# A nanobody against an OmpR/PhoB-type domain protein

Target, an OmpR/PhoB-type domain-containing protein from Comamonadaceae: MFEQNSPHIAVLDPSPRTRWHASRAVKMLGYTPVVFAHVDELISQVAPGGNFEAMLLSIPSAPDDVQKLVGQVRETLRYHTPLIMSARKRQIRGLSLLHAGPDDAVLPEPSTFEEMYFMLEFFLRQRNRPVVPRSLDWQEFSLLSPFDMVDVAGTEIRLTPIEFDLAAEFFRHMNRPLDREHLEMIGWQSGVAAGSRTLDANVSKLRRKLGLYVDQPHGLSLHAVWGMGYQLSQLGKREAPGTWTFPADFRVASAAPSQLST

Starting nanobody, numbered sequentially along the chain: EVQLAESGGGLVEPGGSLRLSCAASGRSISDYIMGWGRQAPGKQRELVATITSDGTTIYVDSVKGRFTISRDNAKNTVYLQMNSLKPEDTAVYYCNALGLSPEGFYQWSWGQGTQVTVSS

The predicted pose of the binder on its target:
């Protein structure tokens, strides 16, 4: 039986780039993003009183457009749905005149991806809602959300957002092949297609940046699986103490693997 | 977190006056945009007046010239002086605060409300 109230967070933003960043932050925290480019899409696709944990809403520049947009959103969503509004500082006085709910907030623009992530994480925690931990640990590897960074035995390696999201998925599925459609969905969400043969290029870059070759000391290989996609594999027994004592099908809630290897 | 407590509501005849107070605690209101909203029976809450941290005031047209919002940052209190009251002003009046959090975003806080009844 399907649960009708799933943990969704809505994103309404006409800009494909910032919409993608907001969607990514939602996913990174463990929620399902539902994205809209325009309020008409929201109205047509969401029955009145639609149930979301929150809405990330990009505020238009013109003051009259702001009042209209927020009114349309309020008429569509459940009354108590928190609105997290991205707005320039000069707009904040005008937003103080909105019919604001008790849990509404304004994120001043410009904001970094990290600031958006931390604000959303804070909102969820204030409401006692679960969030995915910022660190995904596997042996000497620590994948550090939202910084798109991997610590490998004390060396910090910066990844692109796509490389980081792929890496996180591979580490969660150690020794299990992931098909191309799955990996492409991870890296290229709706509205912002990677638009290129870039899965192979991104996997190649990720492999190089993290040293995921058969002949490298980490004991991990990121390799193609013919007719399927890619797999991150734990290679045979290694001298490193944590590599082979940790379950291949790792769950984030289990004991941190770095304690065993470092 | 700022906590807001309204007082000063009551029953008054048309043409009368009331002064509402909003006592804030937990944080200083000096950096907050403060305001008053109201909710009449069967209607949605509407904003009435706003006062910025630097003292700039904004009113909805229905109360201009009759209502005055003011703030006393030393007492951590906001006031709404309501003159020439009309039966249409009957509502629960709520104080609100919009302020910058340590996390870098603006958030609203609302009080519990105080009843104002204007009847002949």
């Amino acid at each position: 039986m399907f649960e009708q109230n799933s943990p969704h967070i809505a994103v309404l933003d006409p800009s494909p780039r910032t919409r993608w960043h907001a969607s990514r932050a939602v996913k990174m925290l463990g929620y399902t993003p539902v994205v809209f480019a325009h309020v008409d899409e929201l109205i047509s696709q969401v029955a009145p009183g639609g149930n979301f944990e929150a809405m990330l809403l990009s505020i238009p520049s013109a003051p009259d457009d702001v009042q209209k947009l927020v009114g349309q959103v309020r008429e569509t969503l459940r009354y108590h749905t928190p609105l997290i509004m991205s707005a320039r500082k000069r707009q904040i006085r005008g937003l103080s005149l909105l019919h604001a709910g008790p849990d509404d907030a304004v994120l001043p623009e410009p904001s970094t991806f990290e600031e958006m992530y931390f604000m959303l994480e804070f909102f969820l925690r204030q409401r006692n809602r679960p969030v995915v931990p910022r660190s995904l640990d596997w042996q000497e590897f620590s994948l550090l959300s939202p910084f798109d960074m991997v610590d490998v035995a004390g060396t910090e390696i910066r990844l692109t957002p796509i490389e980081f999201d792929l890496a996180a998925e591979f580490f969660r599925h150690m020794n299990r092949p992931l098909d191309r459609e799955h990996l492409e969905m991870i890296g290229w969400q709706s509205g912002v297609a990677a638009g290129s043969r870039t899965l192979d290029a991104n996997v190649s870059k990720l492999r190089r940046k993290l040293g995921l070759y058969v002949d490298q000391p980490h004991g991990l290989s990121l390799h193609a699986v013919w007719g399927m996609g890619y797999q991150l594999s734990q290679l045979g027994k290694r001298e490193a103490p944590g590599t082979w004592t940790f379950p291949a099908d790792f769950r984030v809630a289990s004991a941190a693997p770095s304690q065993l290897s470092t | 977190e700022v906590q807001l407590a309204e007082s000063g509501g009551g029953l008054v005849e048309p043409g009368g006056s009331l002064r509402l107070s909003c006592a804030a605690s937990g944080r200083s209101i000096s950096d907050y945009i403060m305001g008053w909203g109201r909710q009449a029976p069967g209607k949605q809450r509407e904003l009435v007046a706003t006062i910025t941290s630097d003292g700039t005031t904004i009113y909805v047209d229905s109360v201009k010239g009759r209502f005055t919002i003011s703030r006393d940052n030393a007492k951590n209190t906001v006031y709404l002086q309501m003159n020439s009251l009309k039966p249409e002003d009957t509502a629960v009046y709520y104080c609100n605060a919009l302020g910058l959090s340590p996390e870098g975003f603006y958030q609203w806080s609302w009080g519990q409300g105080t009843q104002v009844t204007v009847s002949s």

The site combines a target strand (Ala105 to Pro108), a helical stretch (Ile92 to Leu97) and a helix bearing Met119 and Phe122. The binder's CDR3 lies along the strand, while CDR1, CDR2 and the framework meet the helical stretch. All structures and binding effects described here come from computation, not experiment. Each variant is compared with the parent sequence, the best design up to that point.

## CDR3 and the neighbouring loops

The first variant is T52D/T56D/L98I/F105V. In the parent, Thr52 rests on target Arg93, Thr56 grazes it, Leu98 meets Ser96, and Phe105 lies against Ala105, Leu107, Met119 and Phe122. The variant is predicted to bind far worse and has no reliable pose. Valine may be too small for that hydrophobic patch, though any of the four mutations could contribute.

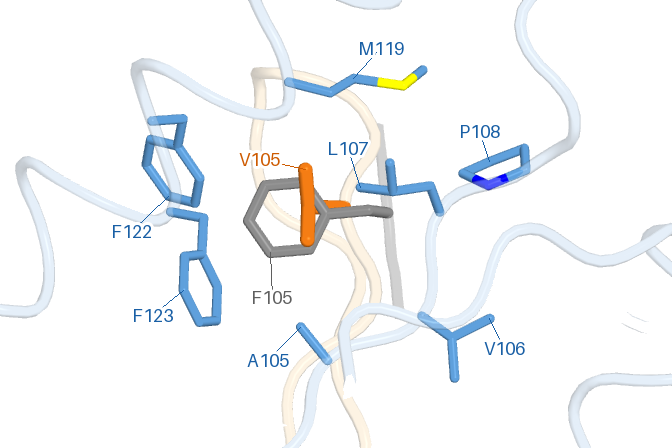
F105V near target Ala105, Leu107, Met119 and Phe122, with the old side chain gray, the new one orange and target residues blue. Dashes in these pictures mark polar contacts in a single prediction; the discussion ignores those that don't recur across predictions.

I33S/T50M/F105Y alters the same phenylalanine, along with Ile33, which touches target Ser96, and Thr50, which skims Ser96 and Leu97. It is a much poorer predicted binder, with no trustworthy placement. Tyrosine's hydroxyl may suit nonpolar surroundings badly, but its effect is not isolated.

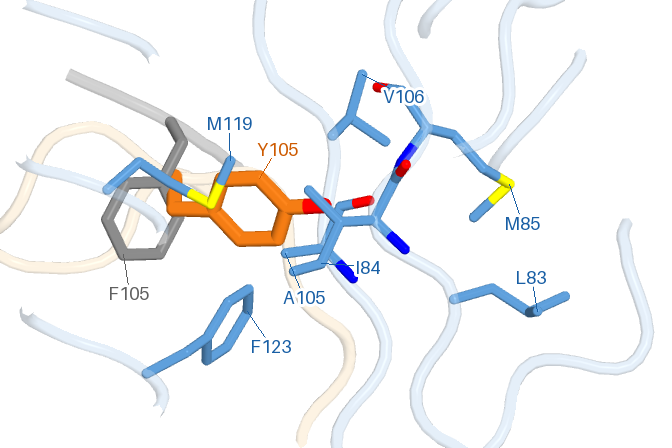
F105Y near target Met85, Ala105, Val106 and Met119.

Next comes T56Q/I58L/Y106M/Q107K. Binder Thr56 grazes target Arg93, Ile58 contacts Leu97, and Gln107 brushes Asp104, Ala105 and Gln126. Tyr106 covers Ile92, Val106 and Pro108, and forms a backbone-to-backbone hydrogen bond with Val106. Predicted binding falls sharply, and the pose is uncertain. Losing the ring at 106 is one plausible cause among several.

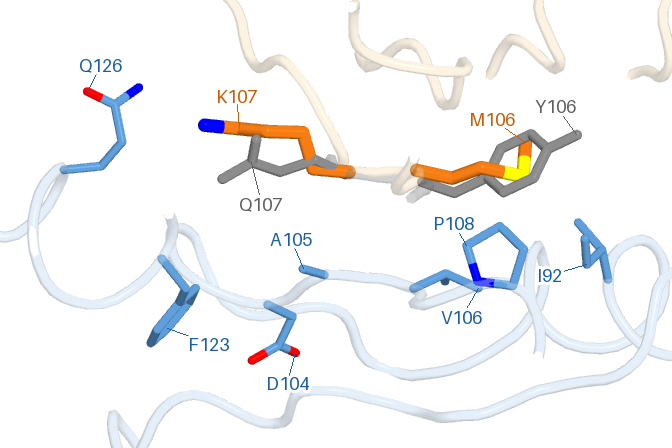
Y106M/Q107K near target Ile92, Asp104, Val106 and Pro108.

## Along the target strand

Q107R changes only the glutamine that lightly touches target Asp104, Ala105 and Gln126. This variant is predicted to bind better and becomes the parent sequence. Arg107 merely brushes Asp104, Ala105 and Phe122, and binder Trp110 loses its contact with target Pro102, so the contacts do not explain the gain.

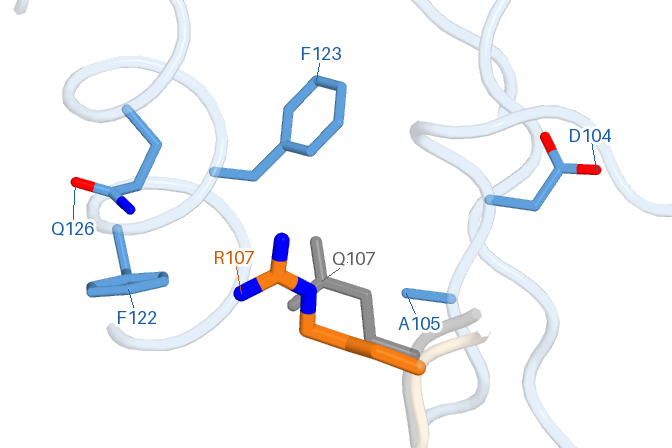
Q107R near target Asp104, Ala105, Phe122 and Gln126.

F105K replaces the ring lying against target Ala105, Met119 and Phe122. The result is a far poorer predicted binder that finds no convincing pose. Here one mutation is responsible. Lysine probably gives up aromatic packing while bringing a charge, costly to strip of water, onto a hydrophobic surface.

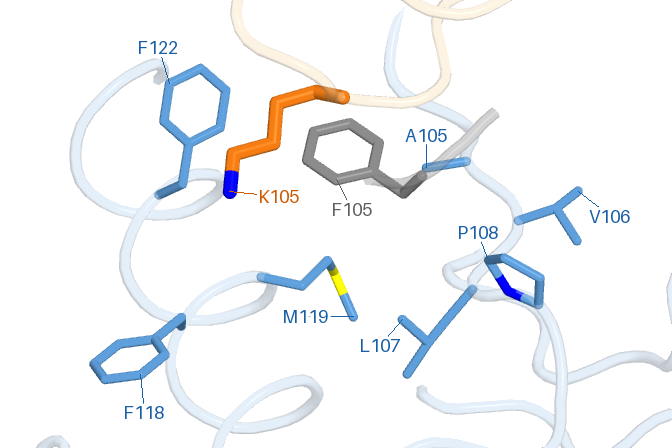
F105K near target Ala105, Leu107, Met119 and Phe122.

In I58F/L100F/G104S/Y106L, the outgoing Ile58 touches target Arg93 and Leu97, Leu100 has no lasting contact, and Gly104 grazes Pro108. Tyr106 again supplies its packing and backbone bond. The variant is predicted to bind much worse, with no dependable placement. Leucine may cover Ile92 and Pro108 less well than a ring, or the loop may need glycine's flexibility; this variant cannot tell them apart.

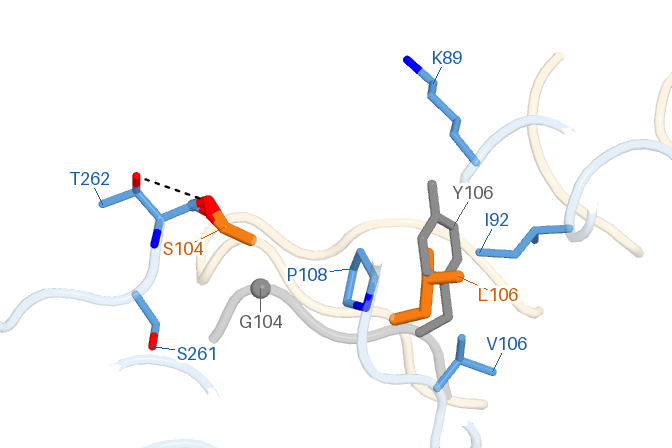
Y106L/G104S near target Ile92, Val106 and Pro108.

## CDR1 and CDR2

S53Q changes a CDR2 serine that has no persistent contact with the target. Predicted binding is about the same, and the parent sequence stays. Gln53 makes no steady contact either, which probably explains the indifference.

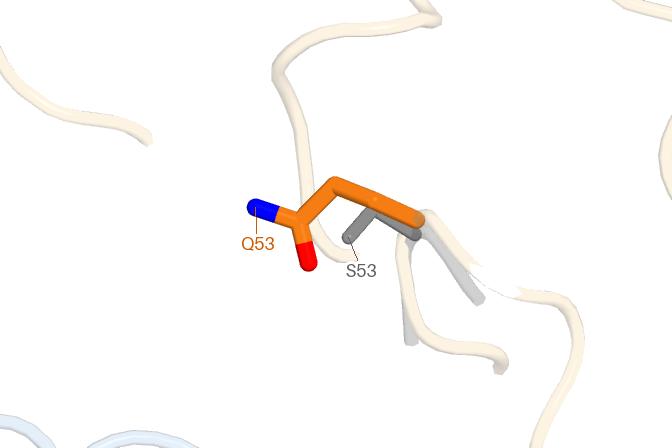
S53Q, with no target residue close enough to be drawn.

S28T/Y32D/T56D combines two noncontacting CDR1 positions with Thr56, which now packs against target Arg93. It is predicted to bind about as well as the parent and is not adopted. Thr28 and Asp32 remain out of contact, and Asp56 only grazes Arg93. Elsewhere, binder Phe105 gains target Leu107, while binder Gln44 loses Tyr79. Placing an acid near an arginine does not guarantee a salt bridge.

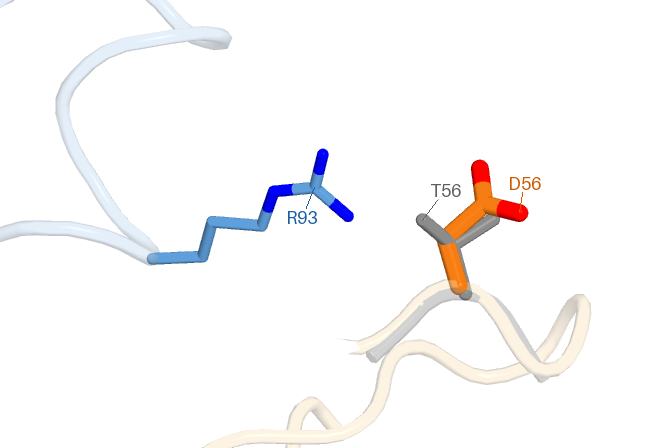
T56D near target Arg93.

## Around target Ser96 and Ala105

I33N/L98F/E103Q changes Ile33 and Leu98, both resting on target Ser96, and Glu103, which lies against Phe122. This is a better predicted binder, and all three mutations carry forward. Phe98 reaches Ile92 and Val106 as well as Ser96, Asn33 lightly touches Arg93 and Ser96, and Gln103 keeps Phe122. Binder Asp54 gains a salt bridge with Arg93, Arg45 a backbone hydrogen bond to Tyr79, and Phe105 a contact with Leu107. The larger ring at 98 plausibly fills space between helix and strand, although credit belongs to the set.

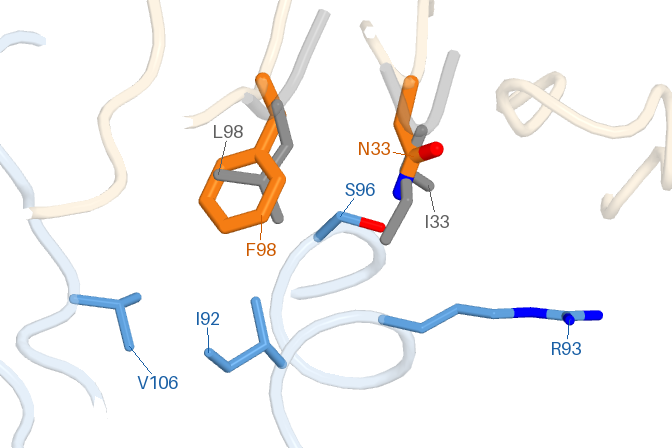
L98F/I33N near target Ile92, Arg93, Ser96 and Val106.

R107M replaces the arginine that skims target Asp104, Ala105 and Gln126. Predicted binding is essentially unchanged, so arginine stays. Met107 brushes Asp104, Ala105 and Phe122, while binder Thr52 and Asp54 lose their contacts with Arg93. Neither the charge at 107 nor the Asp54 salt bridge appears essential.

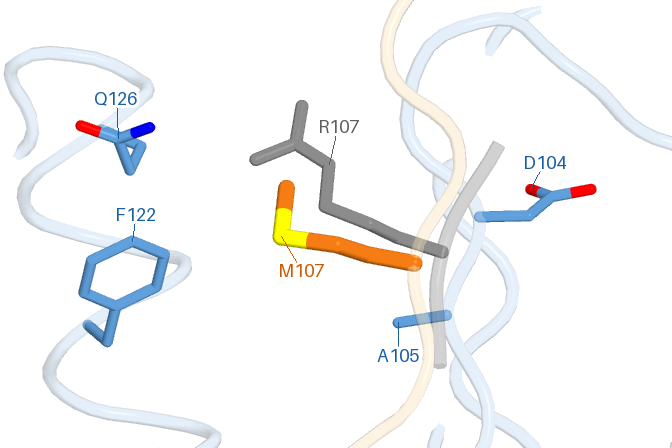
R107M near target Asp104, Ala105, Phe122 and Gln126.

F98E swaps the ring contacting target Ile92, Ser96 and Val106 for an acid. This variant is predicted to bind far worse, and no credible pose emerges. A carboxylate probably pays heavily for burial beside isoleucine and valine, while replacing little of the ring's packing.

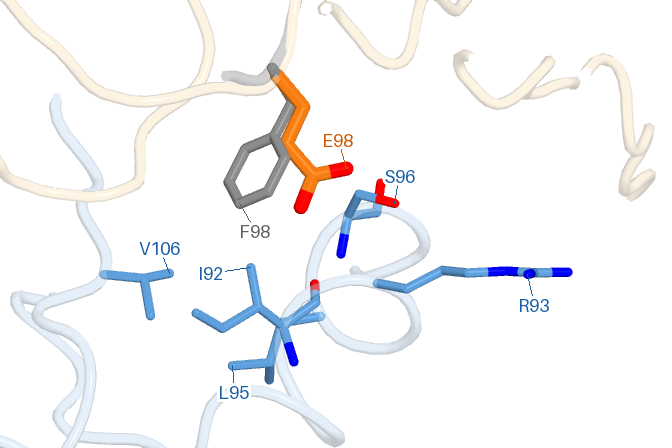
F98E near target Ile92, Arg93, Ser96 and Val106.

R107L revisits the arginine and its light contacts with target Asp104, Ala105 and Gln126. It is an equally good predicted binder, near enough, and the parent is retained. Leu107 packs on Ala105 as binder Phe105 loses that contact, and Asn33 gains a hydrogen bond to Ser96. The contacts may simply trade off, but they leave unclear why arginine improved on glutamine.

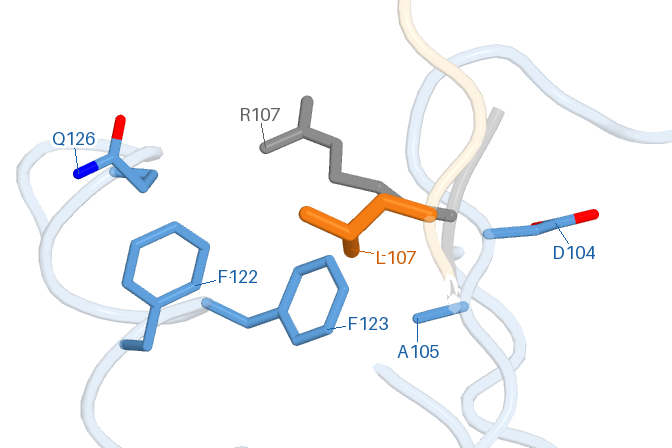
R107L near target Asp104, Ala105, Phe122 and Gln126.

## The aromatic pair in CDR3

T57A/L100R/P102S/Y106W alters three residues without steady target contacts, plus Tyr106, which covers target Ile92 and Pro108 and hydrogen-bonds to the Val106 backbone. The variant is predicted to bind better and becomes the parent sequence. Trp106 keeps those interactions and adds Arg93; the other three new residues stay out of contact. Binder Asn33 gains hydrogen bonds to Ser96 and the Arg93 backbone, and Gln44 gains one to the Arg74 backbone. The Arg45 bond to Tyr79 disappears, as do the Thr52 and Asp54 contacts with Arg93. The broader indole ring is a likely contributor, though the other mutations could reshape the loops.

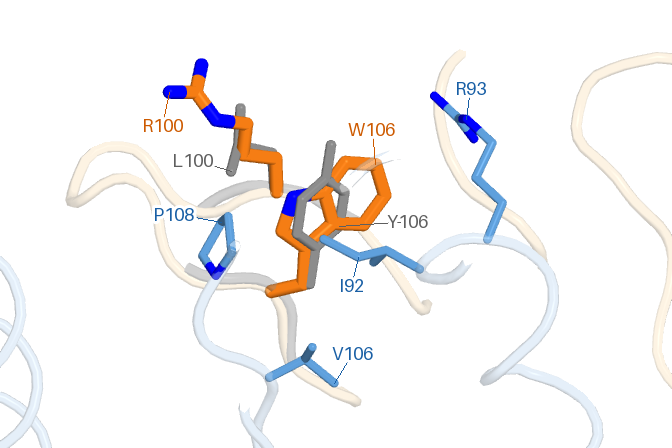
Y106W/L100R near target Ile92, Arg93, Val106 and Pro108.

D31P/F105Y/R107N changes Asp31, which grazes target Arg93, Phe105, which packs against Met119 and Phe122, and Arg107, which brushes Asp104, Ala105 and Gln126. Predicted binding is much worse, with no reliable pose. The hydroxyl at 105 is again a suspect, but proline could also distort CDR1, and asparagine's effect is unknown.

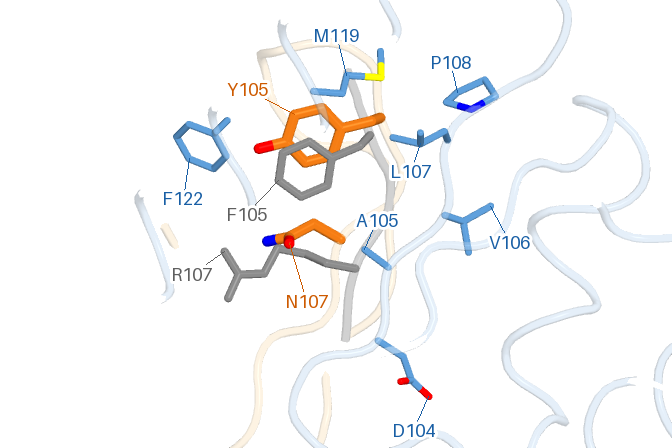
F105Y/R107N near target Asp104, Ala105, Met119 and Phe122.

## The whole interface

The best design carries I33N/T57A/L98F/L100R/P102S/E103Q/Y106W/Q107R. It is predicted to bind far better than the start, with a confidently modelled interface.

Its sequence is: EVQLAESGGGLVEPGGSLRLSCAASGRSISDYNMGWGRQAPGKQRELVATITSDGTAIYVDSVKGRFTISRDNAKNTVYLQMNSLKPEDTAVYYCNAFGRSSQGFWRWSWGQGTQVTVSS

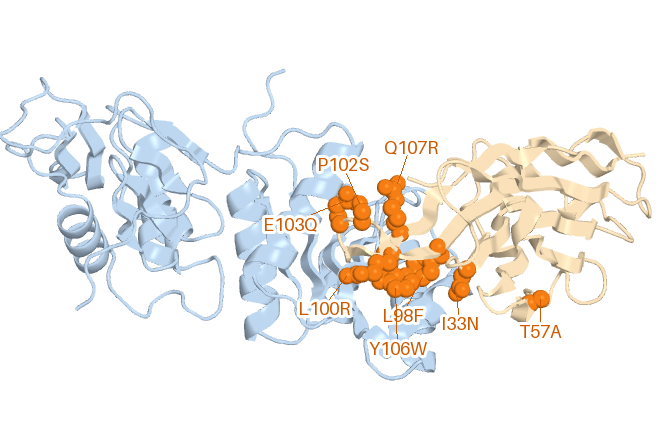
The final complex, with the target pale blue, the binder pale orange and the side chains that differ from the start as orange spheres.

The predictions favor an aromatic CDR3 laid along the target strand. Binder position 105 suits phenylalanine against target Met119 and Phe122. Position 98 suits a hydrophobic residue, with phenylalanine reaching Ile92, Arg93, Ser96 and Val106. Position 106 favors a large ring over Ile92 and Pro108, with its backbone bonded to Val106. Binder Trp108, never varied, covers Met85, Ala100 and Val106.

Around this core, binder Asn33 and Gln44 supply hydrogen bonds, Leu47 and Ile58 cover target Leu97, and Trp110 meets the loop from Ala100 to Pro102. Position 107 accepts arginine, methionine or leucine about equally.

The predictions argue most clearly against charge in the core, specifically glutamate at 98 and lysine at 105. Tyrosine or valine at 105 and nonaromatic residues at 106 also look risky, although each appears only alongside other mutations.